# An antibody Fv against the bacterial RNA-binding protein YhbY

The Fv covered a face of YhbY where an acidic helix runs beside a partly hydrophobic strand, with basic residues around the edges. All structures and effects described here were computed, with each modelled complex judged at its binding interface, and none was measured.

Target sequence: MQLAGFQRKHLKGLAHGLKPIVFVGKEGLTDPVHDAVEEALLGHELIKVRFLDFKDQRKDLAEKLAKKSQSALVGMIGHLAILYRPHPEPEHRRVELPTKKDKKEKKKDK

Starting design: VH: QVQLVQSGSELKKPGASVRISCKASGYDFNSPRLNWVRQAPGQGLEWMGWIFRKSGNPTYAQAFTGRFVFSLDTSVNTAYLQINSLEAGDTAVYYCARPPLRGIFSFAYWGQGTLVTVSS VL: QSALTQPPSASGSPGQSVTISCTGTSSSVRNDFYVSWYQQHPGSAPKLIIYEDNNRASGVPDRFSGSKSGNTASLTVSGLQAEDEADYYCSSLYLPEWLVFGGGTKLTVL

Co-folded model of the target and the binder:
């Protein structure tokens, strides 16, 4: 999944106050970790994943998580990766992701 | 509305096994992980572990690795806690519990509890 | 020996306020981890009252409030009523055990 720069900035802003709810220990990307990511994305759409180890490998591991979960890697902050995936059912979505059309519509309505 | 309904109380002798069921009903999209919690008589709450309802992958708290087995039957939307080689110290109320759609580590929904009594 | 320490009892008169503490080690009750609070009346399952440190669960009166500072979380019950007489448990993420409950506090309304 690819994000525009203004979308990425928006999501980073929303993620600022969030605490991590998925944790990756020294055993790496185990099946329970993938289960936890899937569950968290379905429930929250925007999540932080905390790495408890893996100093130089964290970004590569975060990219693998994003790829397997079909989510976007929004960014890294130290030990944390920010992942985003909208709920597959539009009526269950709670994280608003602005589009270029949305920016134009707001401008015209003024 | 999510409801968790557990099987009835059990009276067992040491060395026996018991299986407690927890049936989820109501609307439960996303299928959050199911937790098991123990409470011995007059004692506090003890987190035993969880099971991911879609995959069946369990995680056990360290004190509960061995005689305690979590499982699922997804065809009837039911989770199970099996306790093997029962000991008198296993006498407790056992709860299933799960988080709401958000807040994975907070349990908004609880079963009514299942009392297991182990005595000779 | 729980990783979360609560006083074993607390008391107050009707209409007063009482605060129940939940103190962890330096890593278990910090800004990085969410704390929840549960109320349990005799013979009943626990009921979630506070989640994510300071959010009231659905249907919980606003006289229940949660806060967290350093390694100590607090539950404050103001305007005490007889129905508030119950056991109260905190819980938090505590690696490597994942989730732990405090030992519980019996609240008596005098």
């Amino acid at each position: 999944m690819q994000l525009a720069g203004f979308q990425r900035k928006h999501l980073k802003g929303l993620a600022h106050g969030l605490k991590p709810i998925v944790f990756v220990g020294k055993e790496g990307l185990t099946d329970p970790v993938h289960d936890a990511v899937e569950e968290a994305l379905l429930g929250h759409e925007l999540i932080k994943v905390r790495f408890l180890d893996f100093k130089d490998q964290r970004k590569d591991l975060a990219e693998k998580l994003a790829k397997k979960s079909q989510s976007a890697l929004v960014g890294m902050i130290g030990h944390l990766a920010i992942l985003y995936r909208p709920h597959p059912e539009p009526e269950h979505r709670r994280v608003e992701l602005p589009t270029k059309k949305d920016k134009k519509e707001k401008k015209k309505d003024k | 509305q999510v409801q968790l309904v557990q099987s009835g109380s059990e009276l067992k002798k040491p060395g026996a096994s018991v299986r407690i069921s927890c049936k989820a009903s109501g609307y439960d999209f996303n299928s959050p992980r199911l937790n098991w919690v123990r409470q011995a008589p007059g004692q506090g709450l003890e987190w035993m572990g969880w099971i991911f309802r879609k995959s069946g992958n369990p995680t056990y708290a360290q004190a509960f690795t061995g005689r305690f087995v979590f499982s699922l039957d997804t065809s009837v939307n039911t989770a199970y806690l099996q306790i093997n080689s029962l000991e008198a110290g296993d006498t407790a109320v056992y709860y299933c519990a799960r988080p709401p759609l958000r807040g994975i580590f907070s349990f908004a929904y609880w079963g009514q509890g299942t009392l297991v009594t182990v005595s000779s | 020996q729980s990783a979360l320490t609560q006083p074993p009892s607390a008391s107050g008169s009707p209409g007063q306020s009482v605060t129940i503490s939940c103190t962890g080690t330096s890593s278990s009750v910090r800004n990085d981890f969410y704390v929840s609070w549960y109320q349990q009346h005799p013979g009943s399952a626990p009921k979630l009252i506070i989640y994510e440190d300071n959010n009231r669960a659905s249907g919980v009166p606003d006289r229940f409030s949660g806060s967290k500072s350093g390694n100590t979380a607090s539950l404050t019950v103001s305007g005490l009523q007889a129905e508030d007489e119950a056991d109260y448990y905190c819980s938090s993420l505590y690696l490597p055990e994942w989730l732990v409950f405090g030992g519980g506090t019996k609240l008596t309304v005098l």

Residues are numbered sequentially along each chain, not by an antibody numbering scheme.

## Heavy-chain loops along the acidic helix

The first variant was heavy-chain Pro32→His/Arg102→Gly. Pro32 had grazed target Glu39, while Arg102 lay against target Gly43, His44 and the like-charged Arg94. Predicted binding was much stronger, and this became the working design. The pose shifted, His32 still only grazed Glu39, and the Gly102 backbone hydrogen-bonded to His44. Relief of charge repulsion probably helped, though neither change was tested alone.

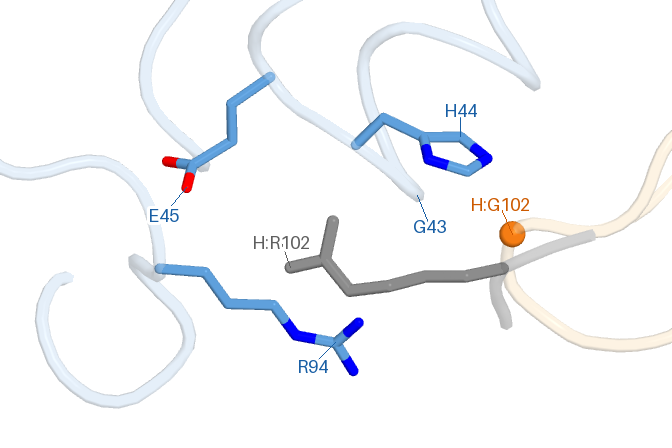
Heavy-chain Arg102→Gly near target Gly43, His44 and Arg94, with the old side chain gray, the new one orange and the target blue. These views use one predicted model apiece and draw its polar contacts as dashes; the text counts only contacts that most of the models share.

Next came heavy-chain Ser31→Arg/light-chain Tyr34→Thr. Ser31 had brushed target Glu39 and Leu42; Tyr34 had packed against target Lys19 and Phe23 and hydrogen-bonded to the Pro20 backbone. The pair was predicted to destabilize the complex severely. Arg31 hydrogen-bonded to target Leu42 and His87, but Thr34 made no lasting contact, so losing the tyrosine may have outweighed the gain.

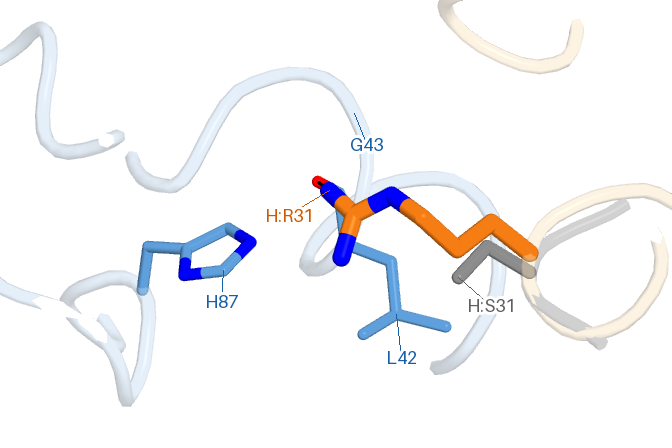
Heavy-chain Ser31→Arg beside target Leu42, Gly43 and His87.

Heavy-chain Arg33→Ser replaced a residue that packed against target Ala36 and formed a salt bridge with Glu39. The result was a far poorer predicted binder. Serine hydrogen-bonded to Glu39, but with these neighbors it apparently could not make up for the lost charge pair and packing.

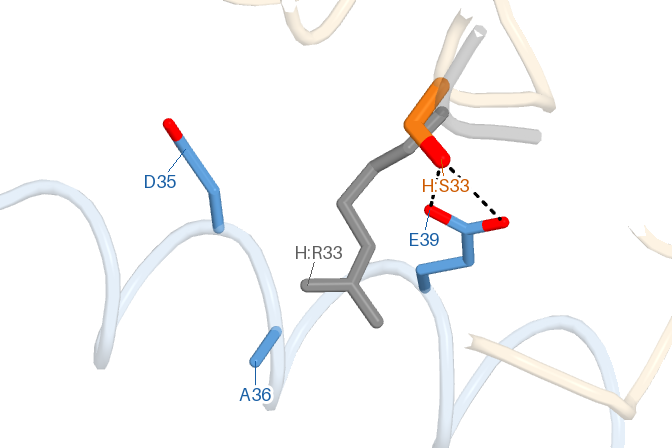
Heavy-chain Arg33→Ser facing target Asp35, Ala36 and Glu39.

Heavy-chain Leu101→Pro altered a CDR-H3 residue resting on target Gly43. Predicted binding was weaker. Pro101 gained a backbone hydrogen bond to target His44, but heavy-chain Gly102 lost its own, and light-chain Glu52 lost a salt bridge to target Lys19. Proline may have constrained the loop unfavorably.

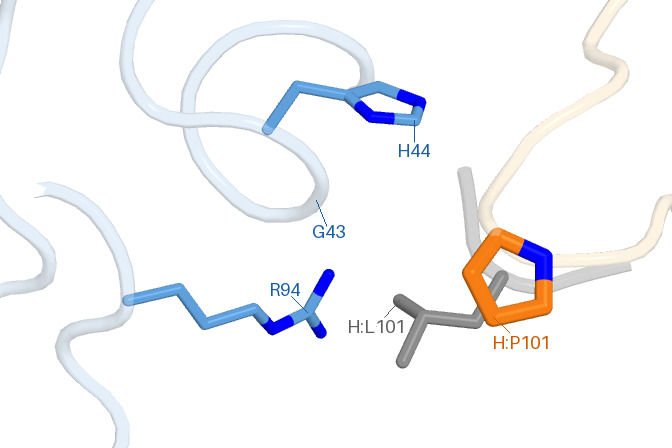
Heavy-chain Leu101→Pro near target Gly43, His44 and Arg94.

In heavy-chain Ser55→Arg/light-chain Glu52→Ile, the serine had hydrogen-bonded to target Asp35 and the glutamate had paired with target Lys19. This variant was expected to be a much weaker binder. No reliable pose emerged, so the new contacts and the responsible change stayed unknown.

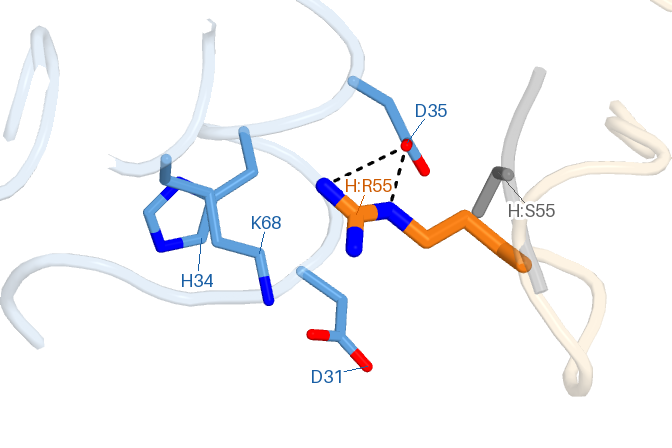
Heavy-chain Ser55→Arg with target Asp31, His34, Asp35 and Lys68.

## Light-chain loops around target Phe23

Light-chain Leu95→Pro changed a CDR-L3 residue that only skimmed target Phe23, Val24, Gly25 and Leu52. It was predicted to strengthen binding and was carried forward. In a shifted pose, Pro95 packed against Phe23 and Leu52, and light-chain Phe33 gained contact with target Pro20 and Arg50. The ring probably set the loop in a shape suited to this hydrophobic patch.

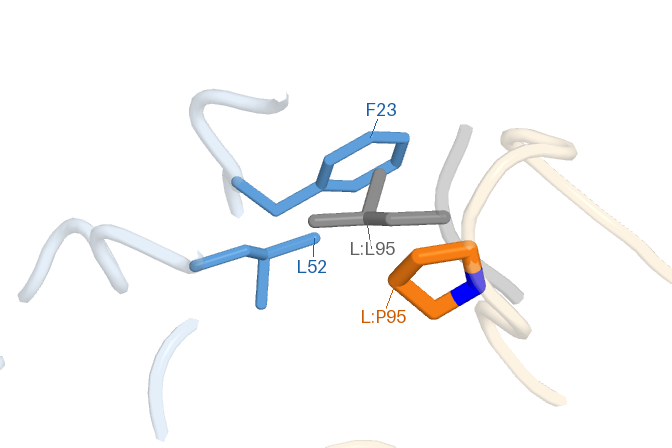
Light-chain Leu95→Pro at target Phe23 and Leu52, with the old binder laid onto the new pose.

Light-chain Pro96→Ala changed the adjacent residue, which had only fleeting contact with target Phe23. Predicted binding became far weaker. Ala96 made no steady contact, the pose moved, and light-chain Phe33 left target Pro20 and Arg50. This proline seemed to matter through loop shape more than direct contact.

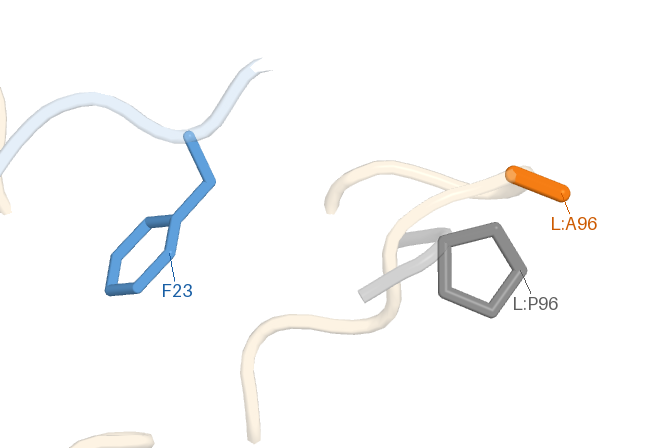
Light-chain Pro96→Ala near target Phe23.

The next variant combined heavy-chain His32→Lys/Lys54→Arg with light-chain Phe33→Met. His32 had grazed target Glu39, Lys54 had paired with target Glu38 close to Arg85, and Phe33 had packed against target Pro20, Phe23 and Arg50. It was a much poorer predicted binder. Lys32 packed on Glu39 and Arg54 kept the salt bridge, but Met33 retained only Pro20, making the lost aromatic ring a plausible cause.

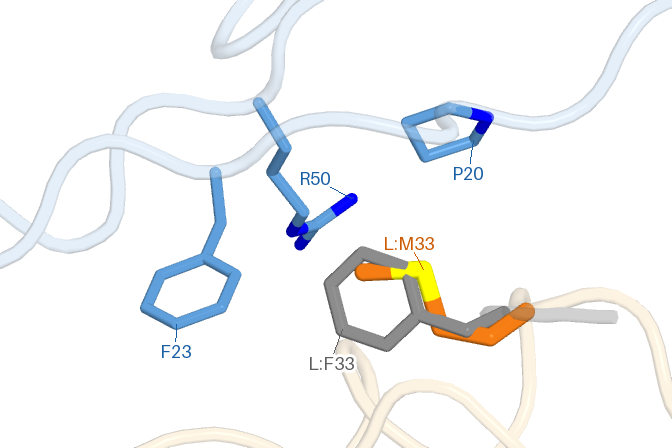
Light-chain Phe33→Met among target Pro20, Phe23 and Arg50.

In light-chain Asp32→Glu/Tyr94→Gly, the aspartate had formed a salt bridge with target Arg50, while the tyrosine had no regular contact. Predicted binding was essentially unchanged, and the working design was kept. Glu32 preserved the bridge and Gly94 stayed clear of the target, suggesting that either acid could serve.

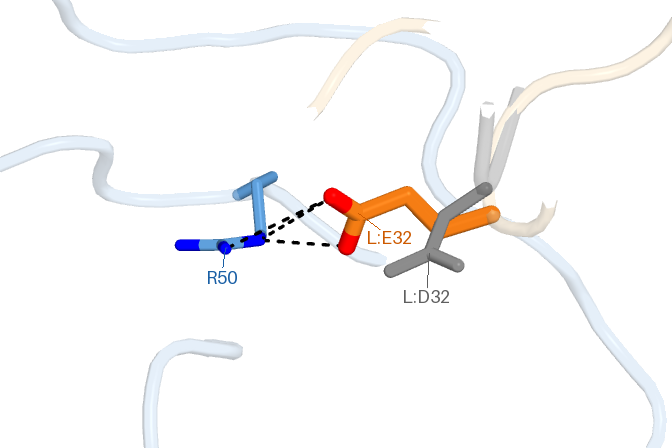
Light-chain Asp32→Glu beside target Arg50.

## CDR-H1, CDR-H2 and the light-chain contacts

Heavy-chain Asn57→Arg was joined by light-chain Asp32→Ser/Pro96→Thr. Asn57 had touched target Asp31 and hydrogen-bonded to Asp35, Asp32 had paired with target Arg50, and Pro96 had brushed target Phe23. Together they were predicted to weaken binding greatly. Arg57 formed salt bridges with Asp31 and Asp35, but Ser32 lost the charge pair with Arg50. Light-chain Phe33 slipped as it had with Pro96→Ala, which pointed to the missing proline as one cause.

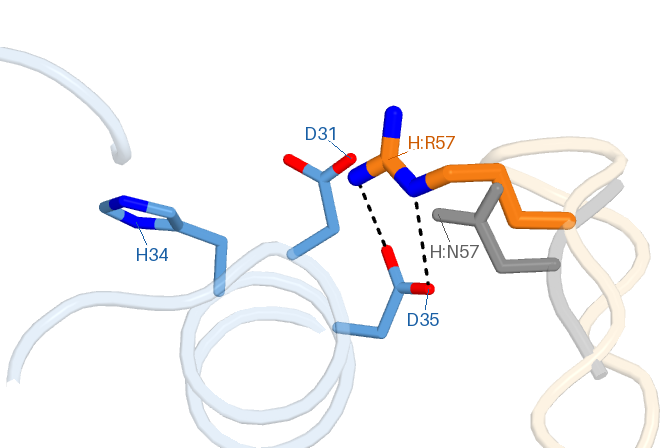
Heavy-chain Asn57→Arg facing target Asp31, His34 and Asp35.

Heavy-chain Arg33→Ser/Phe52→Asn/Lys54→Gly followed. Arg33 had paired with target Glu39, Phe52 had lain across target Asp35, Glu38 and Glu39, and Lys54 had paired with Glu38 near target Arg85. The combination was predicted to stabilize the complex and became the working design. Asn52 touched Asp35, Gly54 made no steady contact, and heavy-chain Ser31, Ser33 and the His32 backbone all hydrogen-bonded to Glu39. Arg33→Ser alone had fared badly on an earlier design, so context mattered: smaller CDR-H2 residues may have let CDR-H1 settle around the carboxylate.

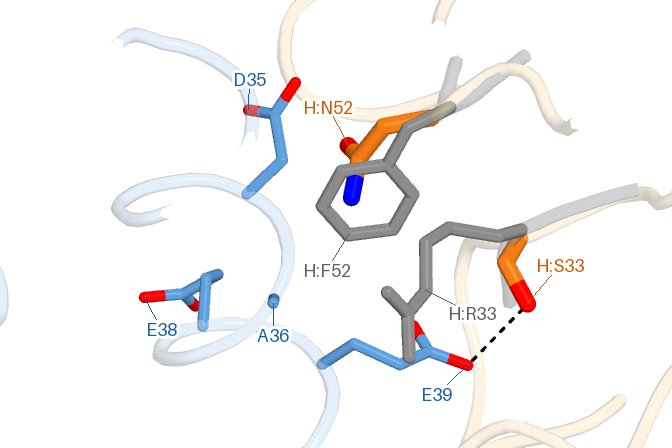
Heavy-chain Arg33→Ser/Phe52→Asn along target Asp35, Ala36, Glu38 and Glu39.

Heavy-chain Ser31→Asn/Asn57→Tyr came with light-chain Pro95→Trp. Ser31 had hydrogen-bonded to target Glu39, Asn57 had skimmed target Asp31 and Asp35, and Pro95 had sat on target Phe23 and Leu52. A far weaker binder was expected. The modelled pose was too uncertain to assign contacts, so crowding by the larger side chains remained a guess.

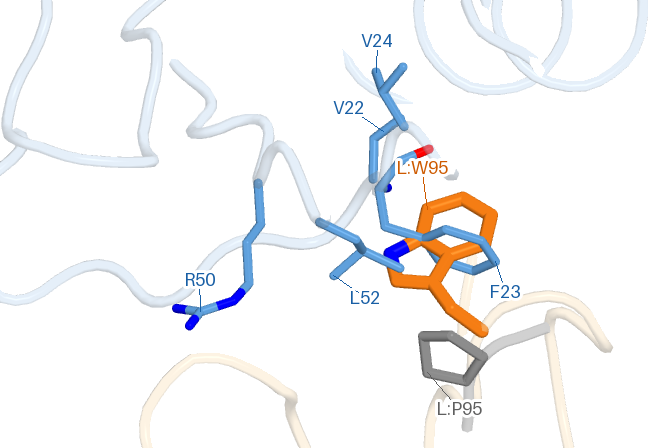
Light-chain Pro95→Trp near target Phe23, Arg50 and Leu52, with the variant laid onto the earlier design's pose.

## CDR-L1 and CDR-L3 over the strand

Light-chain Pro95→Asn put a polar residue where proline packed against target Phe23 and Leu52. Predicted binding was much weaker. Asn95 held no steady contact, and light-chain Trp98 lost target Val22, consistent with losing both a nonpolar surface and a backbone restraint.

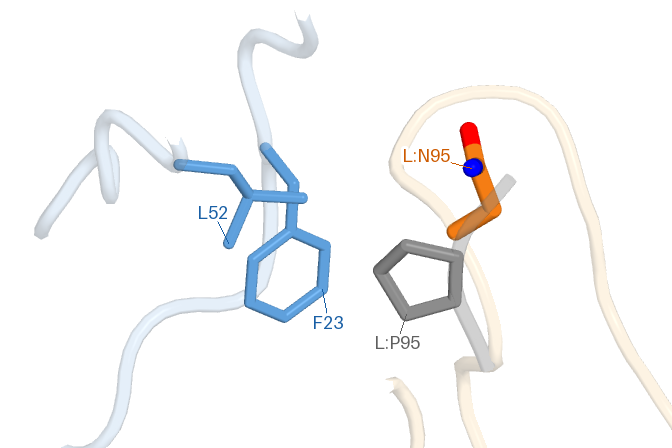
Light-chain Pro95→Asn near target Phe23 and Leu52.

Light-chain Phe33→Trp enlarged the ring lying against target Pro20, Phe23 and Arg50. Predicted binding stayed about the same, and the change was not adopted. Tryptophan kept the same partners, so the site appeared to accept either ring.

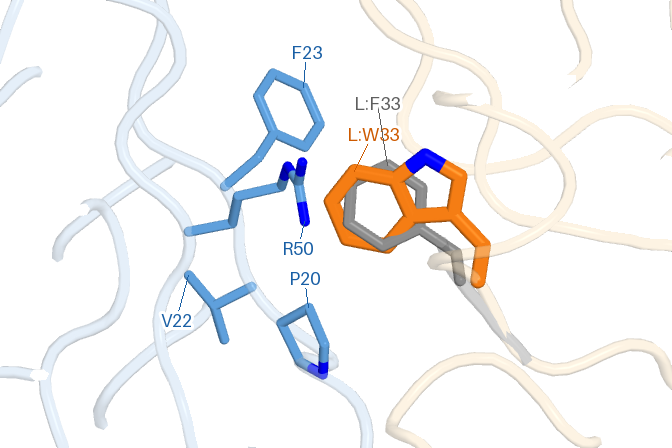
Light-chain Phe33→Trp against target Pro20, Phe23 and Arg50.

Heavy-chain Asn30→Thr was combined with light-chain Phe33→Ala/Glu97→Thr. Asn30 had hydrogen-bonded to target Arg94, Phe33 had covered target Pro20, Phe23 and Arg50, and Glu97 had grazed Phe23. These changes were predicted to destabilize the complex markedly. Thr30 lost the hydrogen bond, Ala33 made only glancing contacts, and Thr97 made no steady ones. Light-chain Trp98 also left target Val22 and Phe23, so several losses probably added up.

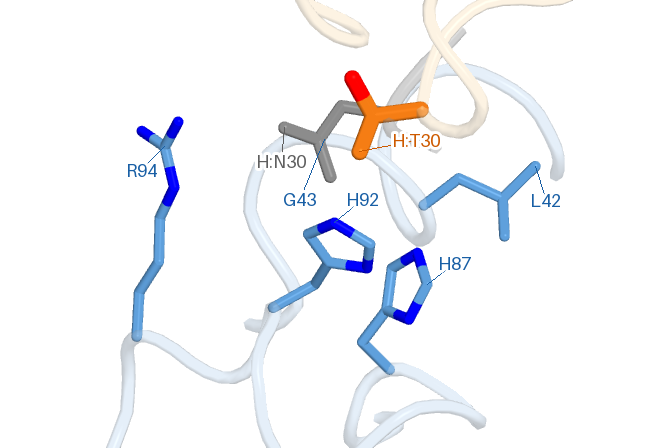
Heavy-chain Asn30→Thr near target Leu42, His87, His92 and Arg94.

Light-chain Pro95→Val placed a branched hydrophobic residue at the contact with target Phe23 and Leu52. It gave a far poorer predicted binder. Valine kept both contacts, yet light-chain Phe33 lost target Arg50 and Trp98 lost target Val22. As with leucine, hydrophobicity alone seemed unable to replace proline's geometry.

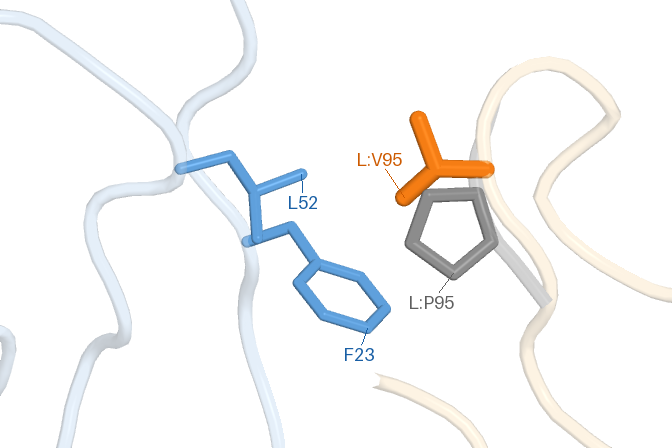
Light-chain Pro95→Val at target Phe23 and Leu52.

Light-chain Asp32→Ser/Phe33→Ile replaced the acid paired with target Arg50 and the ring on target Pro20, Phe23 and Arg50. The pair was predicted to weaken binding. Ser32 made only slight contacts, Ile33 kept just Phe23, and light-chain Trp98 lost its packing on the strand. Either change, or both, could have been responsible.

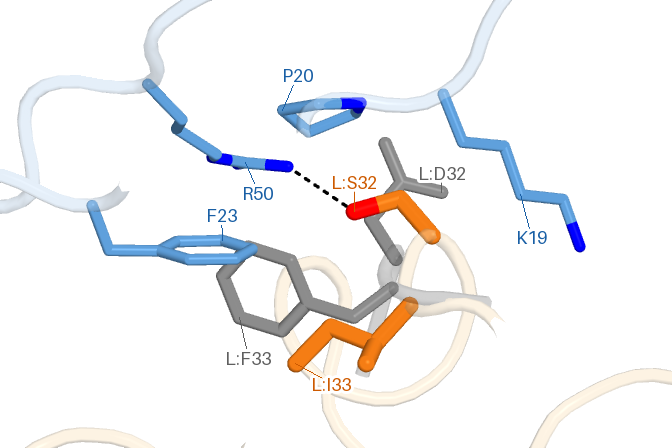
Light-chain Asp32→Ser/Phe33→Ile near target Lys19, Pro20, Phe23 and Arg50.

## The whole interface

The best design overall carried heavy-chain Pro32→His/Arg33→Ser/Phe52→Asn/Lys54→Gly/Arg102→Gly and light-chain Leu95→Pro. Its predicted binding was far stronger than that of the starting design, and its interface was modelled with confidence.

Final design: VH: QVQLVQSGSELKKPGASVRISCKASGYDFNSHSLNWVRQAPGQGLEWMGWINRGSGNPTYAQAFTGRFVFSLDTSVNTAYLQINSLEAGDTAVYYCARPPLGGIFSFAYWGQGTLVTVSS VL: QSALTQPPSASGSPGQSVTISCTGTSSSVRNDFYVSWYQQHPGSAPKLIIYEDNNRASGVPDRFSGSKSGNTASLTVSGLQAEDEADYYCSSLYPPEWLVFGGGTKLTVL

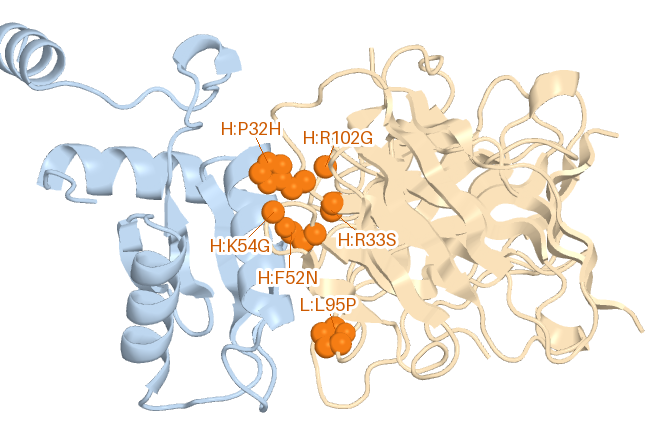
The final complex, with the target pale blue, the binder pale orange and side chains that differ from the start as orange spheres.

Around target Phe23, the predictions favored rigid and aromatic light-chain residues: prolines at 95 and 96, phenylalanine or tryptophan at 33, and the retained Tyr34 and Trp98. They also favored an acid at light-chain 32 opposite target Arg50, while light-chain Asp53 paired with target Lys19.

Along the acidic helix, they favored small polar heavy-chain residues, with Ser31 and Ser33 bonding to target Glu39 and Ser55 to target Asp35. Ser33 was favored only in a design that also had heavy-chain Asn52 and Gly54. Near target His44 and Arg94, the preferred design had glycine instead of arginine at heavy-chain 102.

The predictions argued against replacing either light-chain proline or putting proline at heavy-chain 101. Variants that removed the aromatic ring at light-chain 33 or 34 also fared poorly, even when accompanying changes added contacts elsewhere.